The target is an envelope stress response protein of the Asp23/Gls24 family, from Micrococcales; the sequence used here may be just one domain of it.

Target sequence: MERIATIAASEVEGVVNTGSGLNQVMGHRYPKADATMAGDRCRIHVEIAIAWPHPLGQVCRQVRDEVRHRVTNLVDLHVDAVDVTAAKVVHVPEPKQKRVQ

The binder is a nanobody of 122 residues, with three variable loops (CDR1 to CDR3) on a conserved framework. Numbering runs sequentially along each chain and follows no antibody scheme.

Starting design: QVQLVETGGGLVQAGGSLRLSCAASGNTFRLYGFGWYRQAPGKQRELVAAIDSDGDIGYADSVQGRFTISRDNAKNAVYLQMNSLTPEDTAVYFCNAQRPYRYGPYPRENYWGQGTQVTVSS

Here is the predicted structure of the unmutated complex.
């Protein structure tokens, strides 16, 4: 379930994966997801890094909707809540122009 | 066209506070997202805080909990409150204005101020 949530979050435009393999060992990787189960119900919390200047609130809402949709379709559980936190904003460099040389 | 002027930089002792201001000229201020960037000598310019046109806020890990970004649409101003400063916060701080993405992942309009020096002594 948590892996389904992190995959769904990573596919939303404006969400970036942070960290290298070494940072994964230290737990600095986003997206991160935690799920709490109670019978056939769950609550999911997702932490994401967002590429500025994407609209921060809109990205969070899209992640929430995509995670709810993906988990509901792939597992037989009622999703009580999906909470999304913008844990980090990052600058993403613009593509270089080809005529710069 | 938008012109940005930063004020509020200066010299402060470690543990101290400063408030930076960014005055924006021109109409349509409410349509822009704003970012505070900083650049220390010999380092790349880095984003430290951002506030979008809807007022949603994000921070870099290094300043989370110490810095607060805000905007005042009536005054066409953006602010950065910096608390618990350390010598590692020493840099030139730049205000940046960008339009939200419309047709791609990169900004179409991108304006920078001249920067204000912040120096934190130990």
């Amino acid at each position: 379930m948590e892996r389904i949530a992190t995959i769904a979050a990573s596919e939303v435009e404006g969400v970036v994966n942070t960290g290298s393999g070494l940072n994964q060992v230290m737990g600095h990787r986003y997206p991160k997801a935690d799920a709490t189960m109670a019978g056939d119900r769950c609550r999911i919390h997702v932490e994401i890094a967002i590429a500025w200047p994407h609209p921060l609130g809109q990205v969070c809402r899209q992640v929430r909707d995509e995670v709810r949709h993906r988990v509901t379709n792939l597992v037989d559980l009622h999703v009580d809540a999906v909470d999304v936190t913008a844990a980090k904003v990052v600058h993403v460099p613009e593509p270089k122009q080809k005529r710069v040389q | 066209q938008v012109q940005l002027v930063e004020t509020g930089g200066g010299l402060v002792q470690a543990g101290g506070s400063l408030r930076l201001s960014c005055a924006a000229s021109g109409n349509t201020f409410r349509l822009y997202g704003f970012g505070w960037y900083r650049q220390a000598p010999g380092k790349q310019r880095e984003l430290v805080a951002a506030i979008d046109s809807d007022g949603d806020i994000g921070y870099a890990d290094s300043v989370q909990g110490r810095f607060t970004i805000s905007r005042d649409n009536a005054k066409n101003a953006v602010y950065l409150q910096m608390n618990s400063l350390t010598p590692e916060d020493t840099a030139v701080y730049f205000c940046n204005a960008q339009r939200p993405y419309r047709y791609g992942p990169y900004p179409r309009e991108n304006y920078w101020g001249q920067g204000t020096q912040v120096t934190v002594s130990s």

The site on the target includes Trp52 on a strand, a loop from Pro53 to Pro55, the helix that follows from Leu56 to Arg61, and a strand from Lys88 to His91. Every structure and every effect on binding described here is computed, and none has been measured.

In the starting design, the binder's framework meets the target's Lys88 to His91 strand: Tyr37 hydrogen-bonds to His91, Asp61 forms a salt bridge with Lys88, and Leu47 rests against Val89, Val90 and Trp52. In CDR2, Ala50 and Asp52 lie against the target's Trp52, and Asp52 also hydrogen-bonds to the backbone of its Leu56. The binder's Asp56 touches the target's Gly57, while its Tyr59 pairs backbone to backbone with Val89. From CDR3, Gln98 and Tyr101 reach the target's Pro53 loop.

Each variant is made from, and compared with, the best design so far, called the reference. Mutations are always in the binder.

G33V+D56E is predicted to bind more weakly than the reference, here the starting design. The binder's Gly33, in CDR1, grazes the target's Trp52, and its Asp56 touches Gly57. Valine adds a branched side chain where there was none, and glutamate lengthens the acid. The variant cannot be placed reliably on the target, so there are no new contacts to read, and either mutation could be responsible.

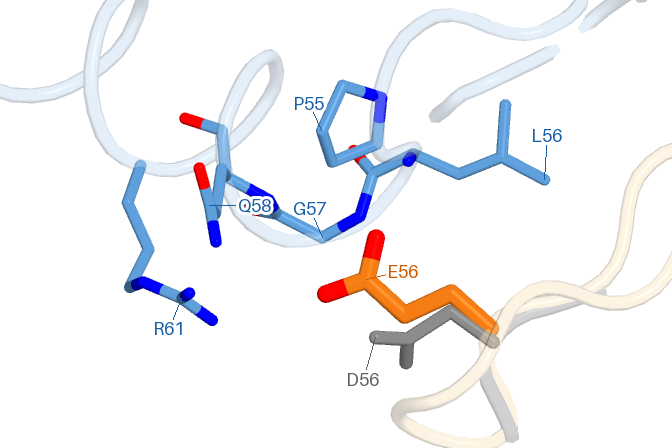
D56E with the variant laid onto the earlier pose, near the target's Leu56, Gly57 and Arg61; in the close-ups, old side chains are gray, new ones orange and target residues blue. Dashes in these pictures mark polar contacts in a single prediction; the discussion ignores those that don't recur across predictions.

In silico, D56F+Y59F should raise affinity for the target. The binder's Phe56 covers the target's Leu56 as well as Gly57, while Phe59 keeps the backbone bond to Val89, which needs no side-chain hydroxyl. The pose shifts, and the binder's Asp52 gains contact with Leu56 and a hydrogen bond to the backbone of Gly57. Added nonpolar contact and a better-seated Asp52 may both help, though the two mutations cannot be credited separately. This variant becomes the reference.

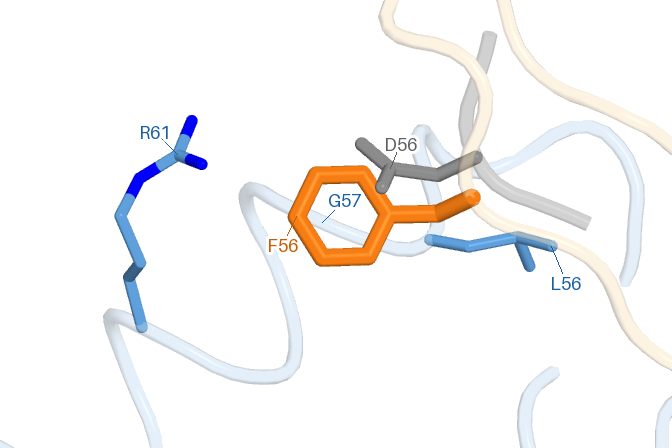
D56F beside the target's Leu56, Gly57 and Arg61.

For D52F+R108P, we'd expect binding to be much weaker than the reference's. Phenylalanine cannot make the hydrogen bonds that the binder's Asp52 forms with the target's backbone at Leu56 and Gly57, and it needs much more room. Arg108, in CDR3, has no stable target contact, but a proline there could reshape the loop. No dependable pose emerges to tell these effects apart.

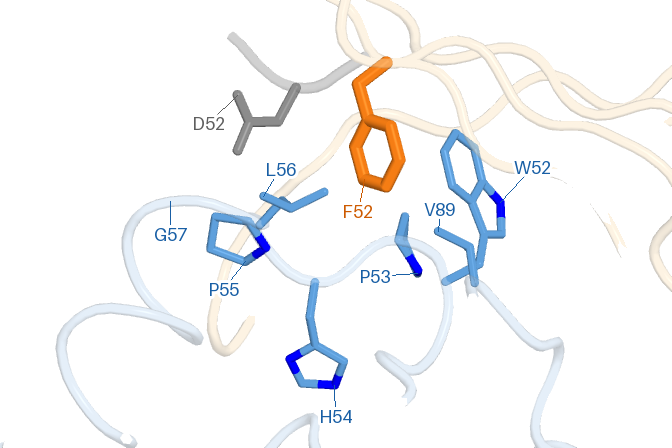
D52F among the target's Trp52, Pro55, Leu56 and Gly57.

Per the model, binding after G33V+D52T moves sharply downward, and the variant has no settled placement. Threonine can hydrogen-bond, but it lacks aspartate's charge and reach toward the target's Leu56 and Gly57. Valine at binder position 33 may also crowd the target's Trp52.

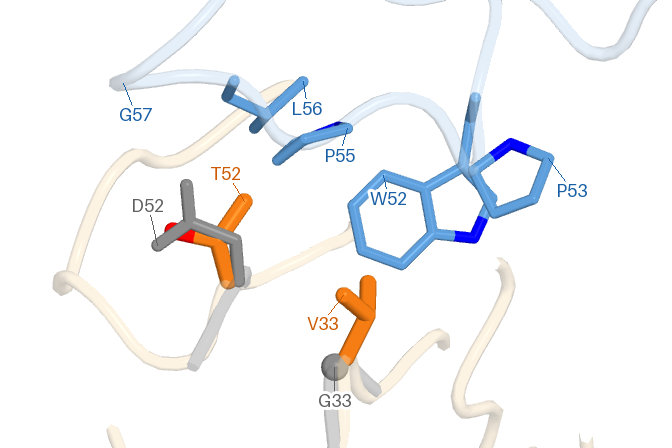
D52T and G33V with the variant laid onto the earlier pose, near the target's Trp52, Leu56 and Gly57.

Modeling suggests that, upon G33Y+F34P, the binder loses a great deal of affinity. Both original CDR1 residues only brush the target's Trp52, and no reliable pose is found once they change. A light contact does not make a position free to vary: tyrosine demands space that glycine does not, and proline removes a backbone hydrogen-bond donor, which could disturb the nanobody's own fold.

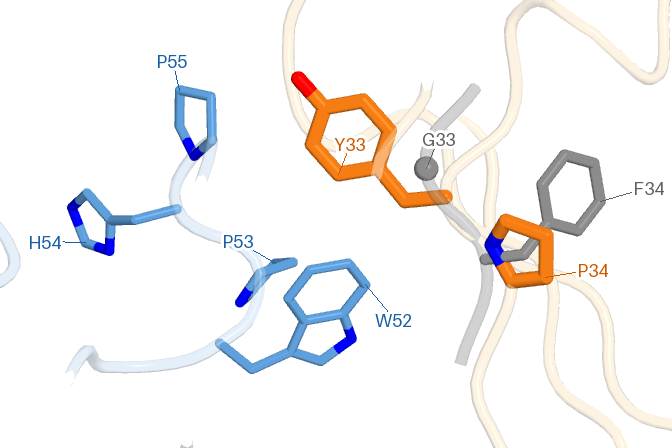
G33Y and F34P near the target's Trp52 and the Pro53 to Pro55 loop.

The G58Y variant is predicted to be a far worse binder than the reference. The binder's Gly58 lies lightly against the target's Leu56 and Val89, right next to the backbone pairing made by Phe59. As a lone mutation, G58Y accounts for the loss, although the variant's pose is too uncertain to show how. Most likely the two chains approach too closely here to admit a ring.

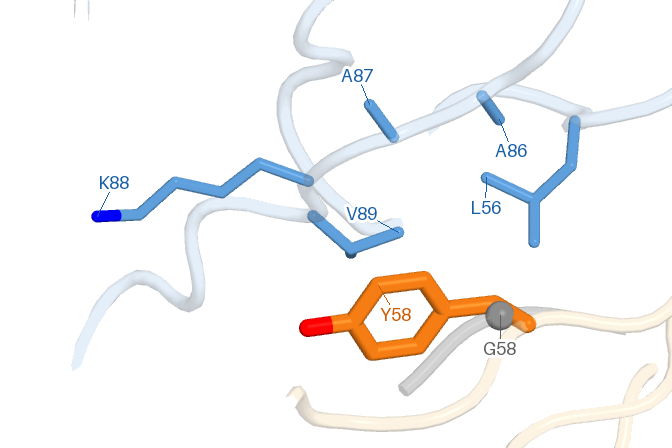
G58Y near the target's Leu56, Lys88 and Val89.

Against the reference, D52Q+I57D comes out much weaker in the prediction, with no trustworthy pose. Glutamine makes binder position 52 longer and neutral, which probably spoils its bonds to the target's backbone. Meanwhile, aspartate puts a charge where the binder's Ile57 skims the target's nonpolar Leu56. Either change could be costly.

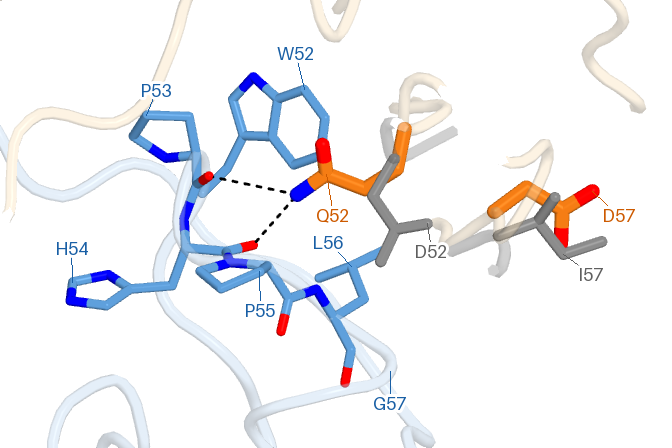
D52Q and I57D near the target's Trp52, Leu56 and Gly57.

Computationally, D54E+Y101V should raise affinity. The binder's Asp54, in CDR2, only just reaches the target's Arg61, whereas glutamate, one methylene longer, forms a salt bridge with it. Tyr101 has no persistent target contact in the current reference, and neither does the valine that replaces it. The salt bridge is the likelier source of the gain, though this pair does not isolate it. Both mutations are carried into the new reference.

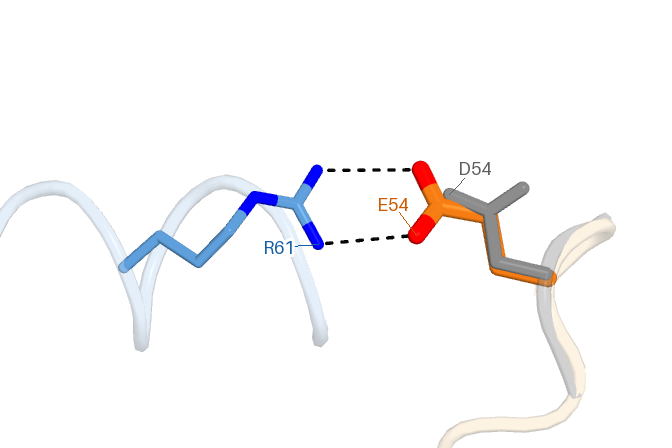
D54E and the target's Arg61.

For Y106F, we'd expect binding on par with the reference's. The binder's Tyr106, in CDR3, lies against the target's Glu94 and Pro95, and phenylalanine does not hold that contact. Since losing it has no apparent cost, it probably contributes little. The reference is kept.

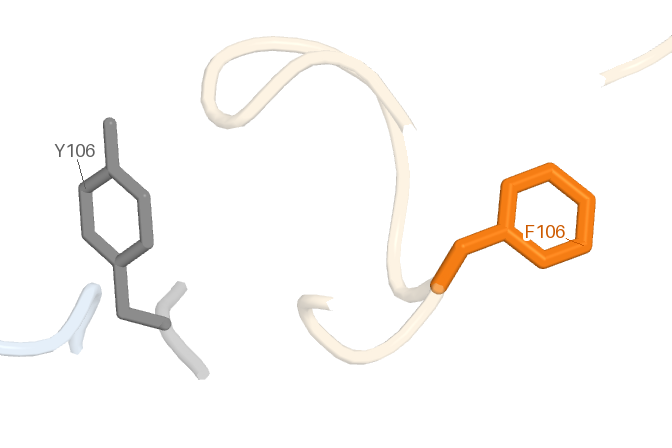
Y106F with the old binder laid onto the new pose, and no target residue close enough to be drawn.

In the model, G33D+F59L sends binding steeply downward. The binder's Asp33 now presses against the target's Trp52, Leu59 keeps the backbone bond to Val89, and Gln64 gains a hydrogen bond to the backbone of Ala87. However, the binder's Asp52 loses its contact with Trp52 and its bond to Leu56, and its Leu47 comes away from Val90. One reading is that a side chain at position 33 displaces more valuable contacts, but the loss of the ring at 59 may also matter.

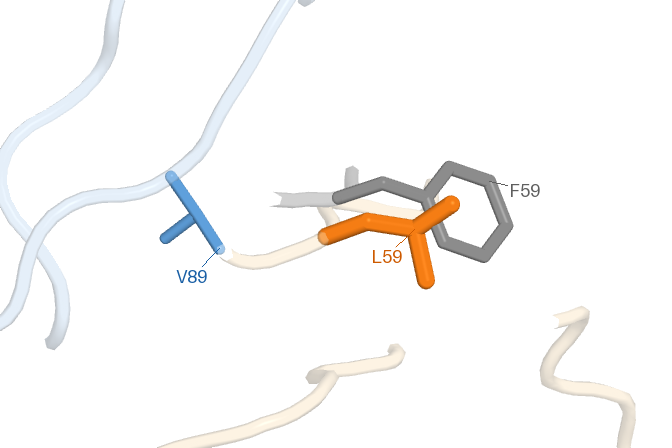
F59L beside the target's Val89.

Modeling suggests that G33Y+G58L costs the binder much of its affinity. Large side chains replace both the glycine near the target's Trp52 and the one near its Leu56 and Val89, and no clear pose results. This fits the earlier suspicion that these spots have little spare room, without showing which matters more.

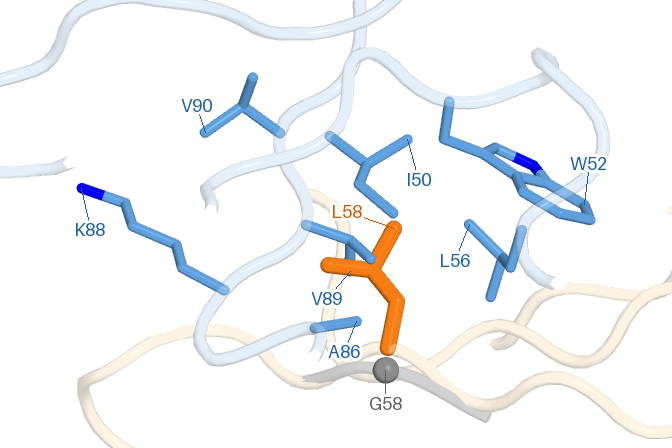
G58L with the variant laid onto the earlier pose, near the target's Trp52, Leu56 and Val89.

The F56S+Y106K variant is predicted to be about as good a binder as the reference, which stays in place. The binder's Ser56 still touches the target's Leu56 but no longer Gly57, and Lys106 makes no lasting contact, even with the acidic Glu94. Unless the two effects cancel, position 56 does not need an aromatic ring. That is a reason not to credit the earlier D56F+Y59F gain simply to the ring at 56.

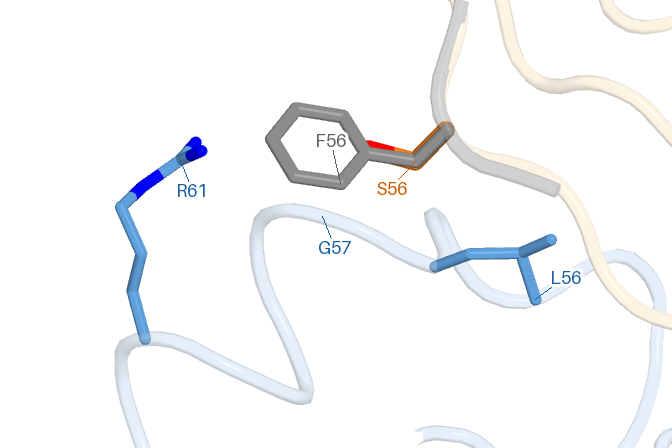
F56S beside the target's Leu56, Gly57 and Arg61.

Set against the reference, D52S+Y106F is modeled as far weaker, and its position on the target is unresolved. Y106F is neutral on its own, so suspicion falls on the binder's Ser52, which is probably too short to reproduce aspartate's bonds to the target's Leu56 and Gly57.

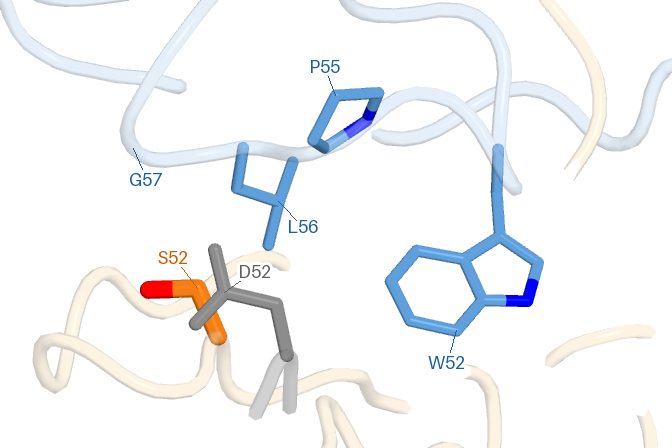
D52S near the target's Trp52, Leu56 and Gly57.

In silico, D52S alone should greatly lower affinity. Again there is no reliable pose, and this time the loss belongs to binder position 52. The target's Leu56 and Gly57 sit at the start of a helix, where backbone NH groups lack their usual partners and a negative charge is favorable. Aspartate plausibly caps this helix end, which would explain why variants with serine, threonine, glutamine or phenylalanine here all fare so poorly.

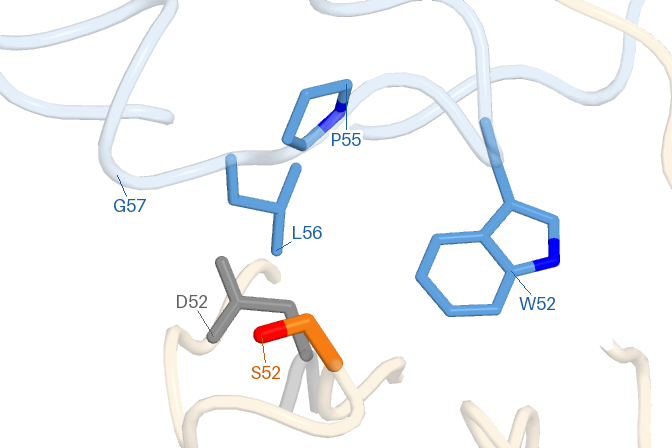
The single mutation D52S, with the target's Trp52, Pro55, Leu56 and Gly57.

For E54Q, we'd expect weaker binding than the reference's. Glutamine is nearly the same size as glutamate but uncharged, and the salt bridge to the target's Arg61 fades to a glancing contact. The binder's Arg108 picks up a contact with the target's Glu94, evidently not enough to compensate. This close comparison suggests that the charge at position 54 matters as well as its length.

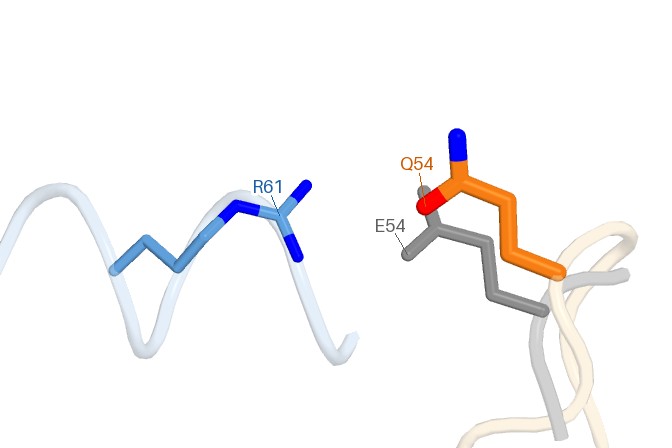
E54Q and the target's Arg61.

Per the model, E54R moves binding downward. The binder's Arg54 places a positive charge close to the target's Arg61, where the salt bridge had been. Lost attraction, perhaps with some repulsion, is the natural explanation, and it agrees with the glutamine result.

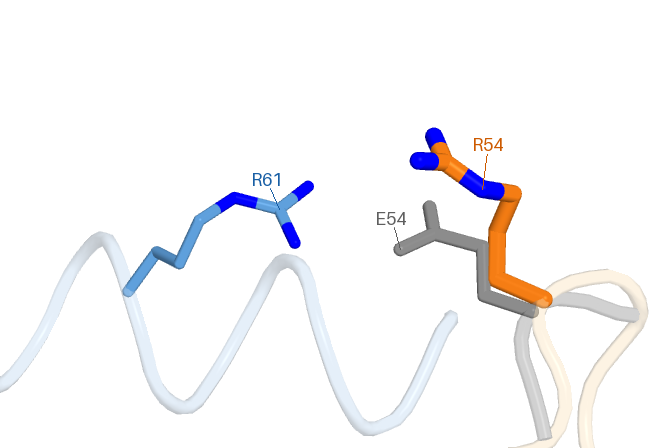
E54R and the target's Arg61.

Modeling suggests that, with I57L+Y106Q, the binder loses affinity. Its Leu57 grazes the target's Leu56 and Ala86 just as isoleucine does, and its Gln106 lets go of Glu94 and Pro95. Other variants shed that CDR3 contact without penalty, so the contacts do not explain this result. The change in branching at position 57 may be involved, but it is not tested alone.

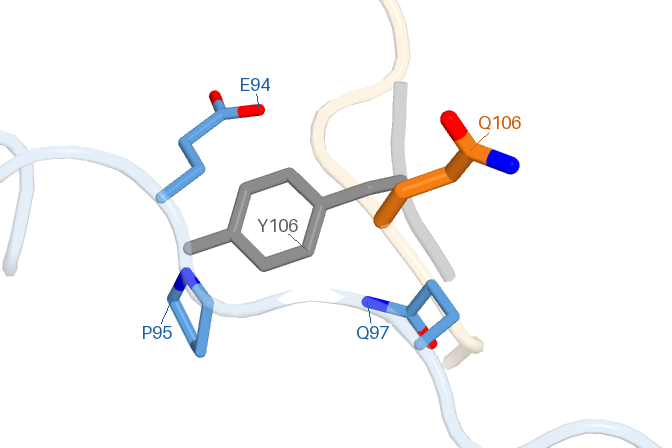
Y106Q near the target's Glu94, Pro95 and Gln97.

The I57P variant is predicted to be a better binder than the reference, and replaces it. The binder's Pro57 still only skims the target's Leu56 and no longer reaches Ala86, so its own contacts do not account for the gain. Proline restricts the backbone and may hold CDR2 in a shape that suits the site, though this is conjecture.

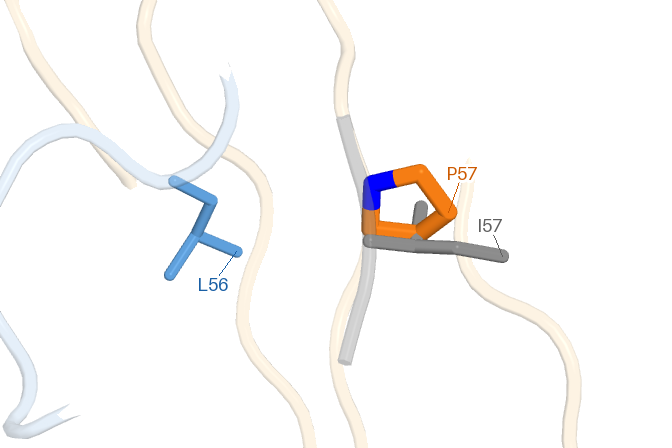
I57P beside the target's Leu56.

The best design overall therefore carries D54E+D56F+I57P+Y59F+Y101V. It is predicted to bind far better than the starting design, with moderate confidence in the modeled interface.

Final design: QVQLVETGGGLVQAGGSLRLSCAASGNTFRLYGFGWYRQAPGKQRELVAAIDSEGFPGFADSVQGRFTISRDNAKNAVYLQMNSLTPEDTAVYFCNAQRPVRYGPYPRENYWGQGTQVTVSS

The original framework contacts persist in this complex. In CDR3, the binder's Gln98 and Val101 touch the target's Pro53, Pro100 rests on Pro55, and Arg108 forms a salt bridge with Glu94.

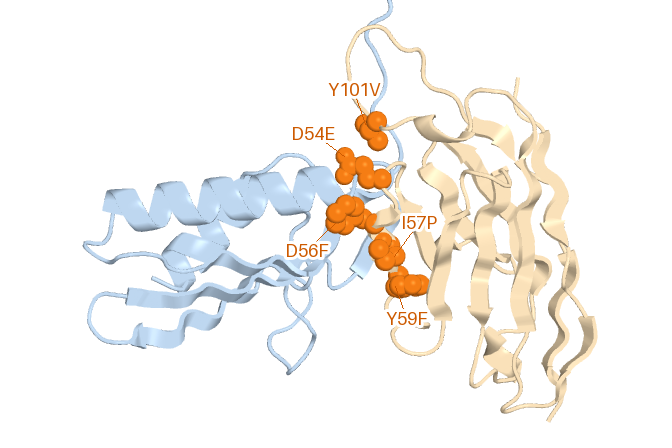
The whole final complex, with the target in pale blue, the binder in pale orange, and side chains that differ from the start as orange spheres.

For this target, the predictions favor a binder built around CDR2. The clearest preference is for aspartate at binder position 52, lying against the target's Trp52 and hydrogen-bonding to the backbone of Leu56 and Gly57. They also favor glutamate at 54 to reach the target's Arg61, proline at 57 and glycine at 58. Binder position 59 pairs with the target's Val89 through its backbone, and phenylalanine is the side chain retained there. The binder's Tyr37, Leu47, Ala50 and Asp61 supply hydrogen-bonding, nonpolar and acidic partners for the target's Trp52 and its Lys88 to His91 strand, although none of them is tested by mutation. Binder positions 56 and 106 appear more tolerant.

The predictions argue against replacing the binder's Asp52, putting a neutral or positive residue opposite the target's Arg61, or adding bulk at the binder's Gly58. They also favor leaving its Gly33 alone, with the caveat that every unfavorable change there comes paired with another mutation.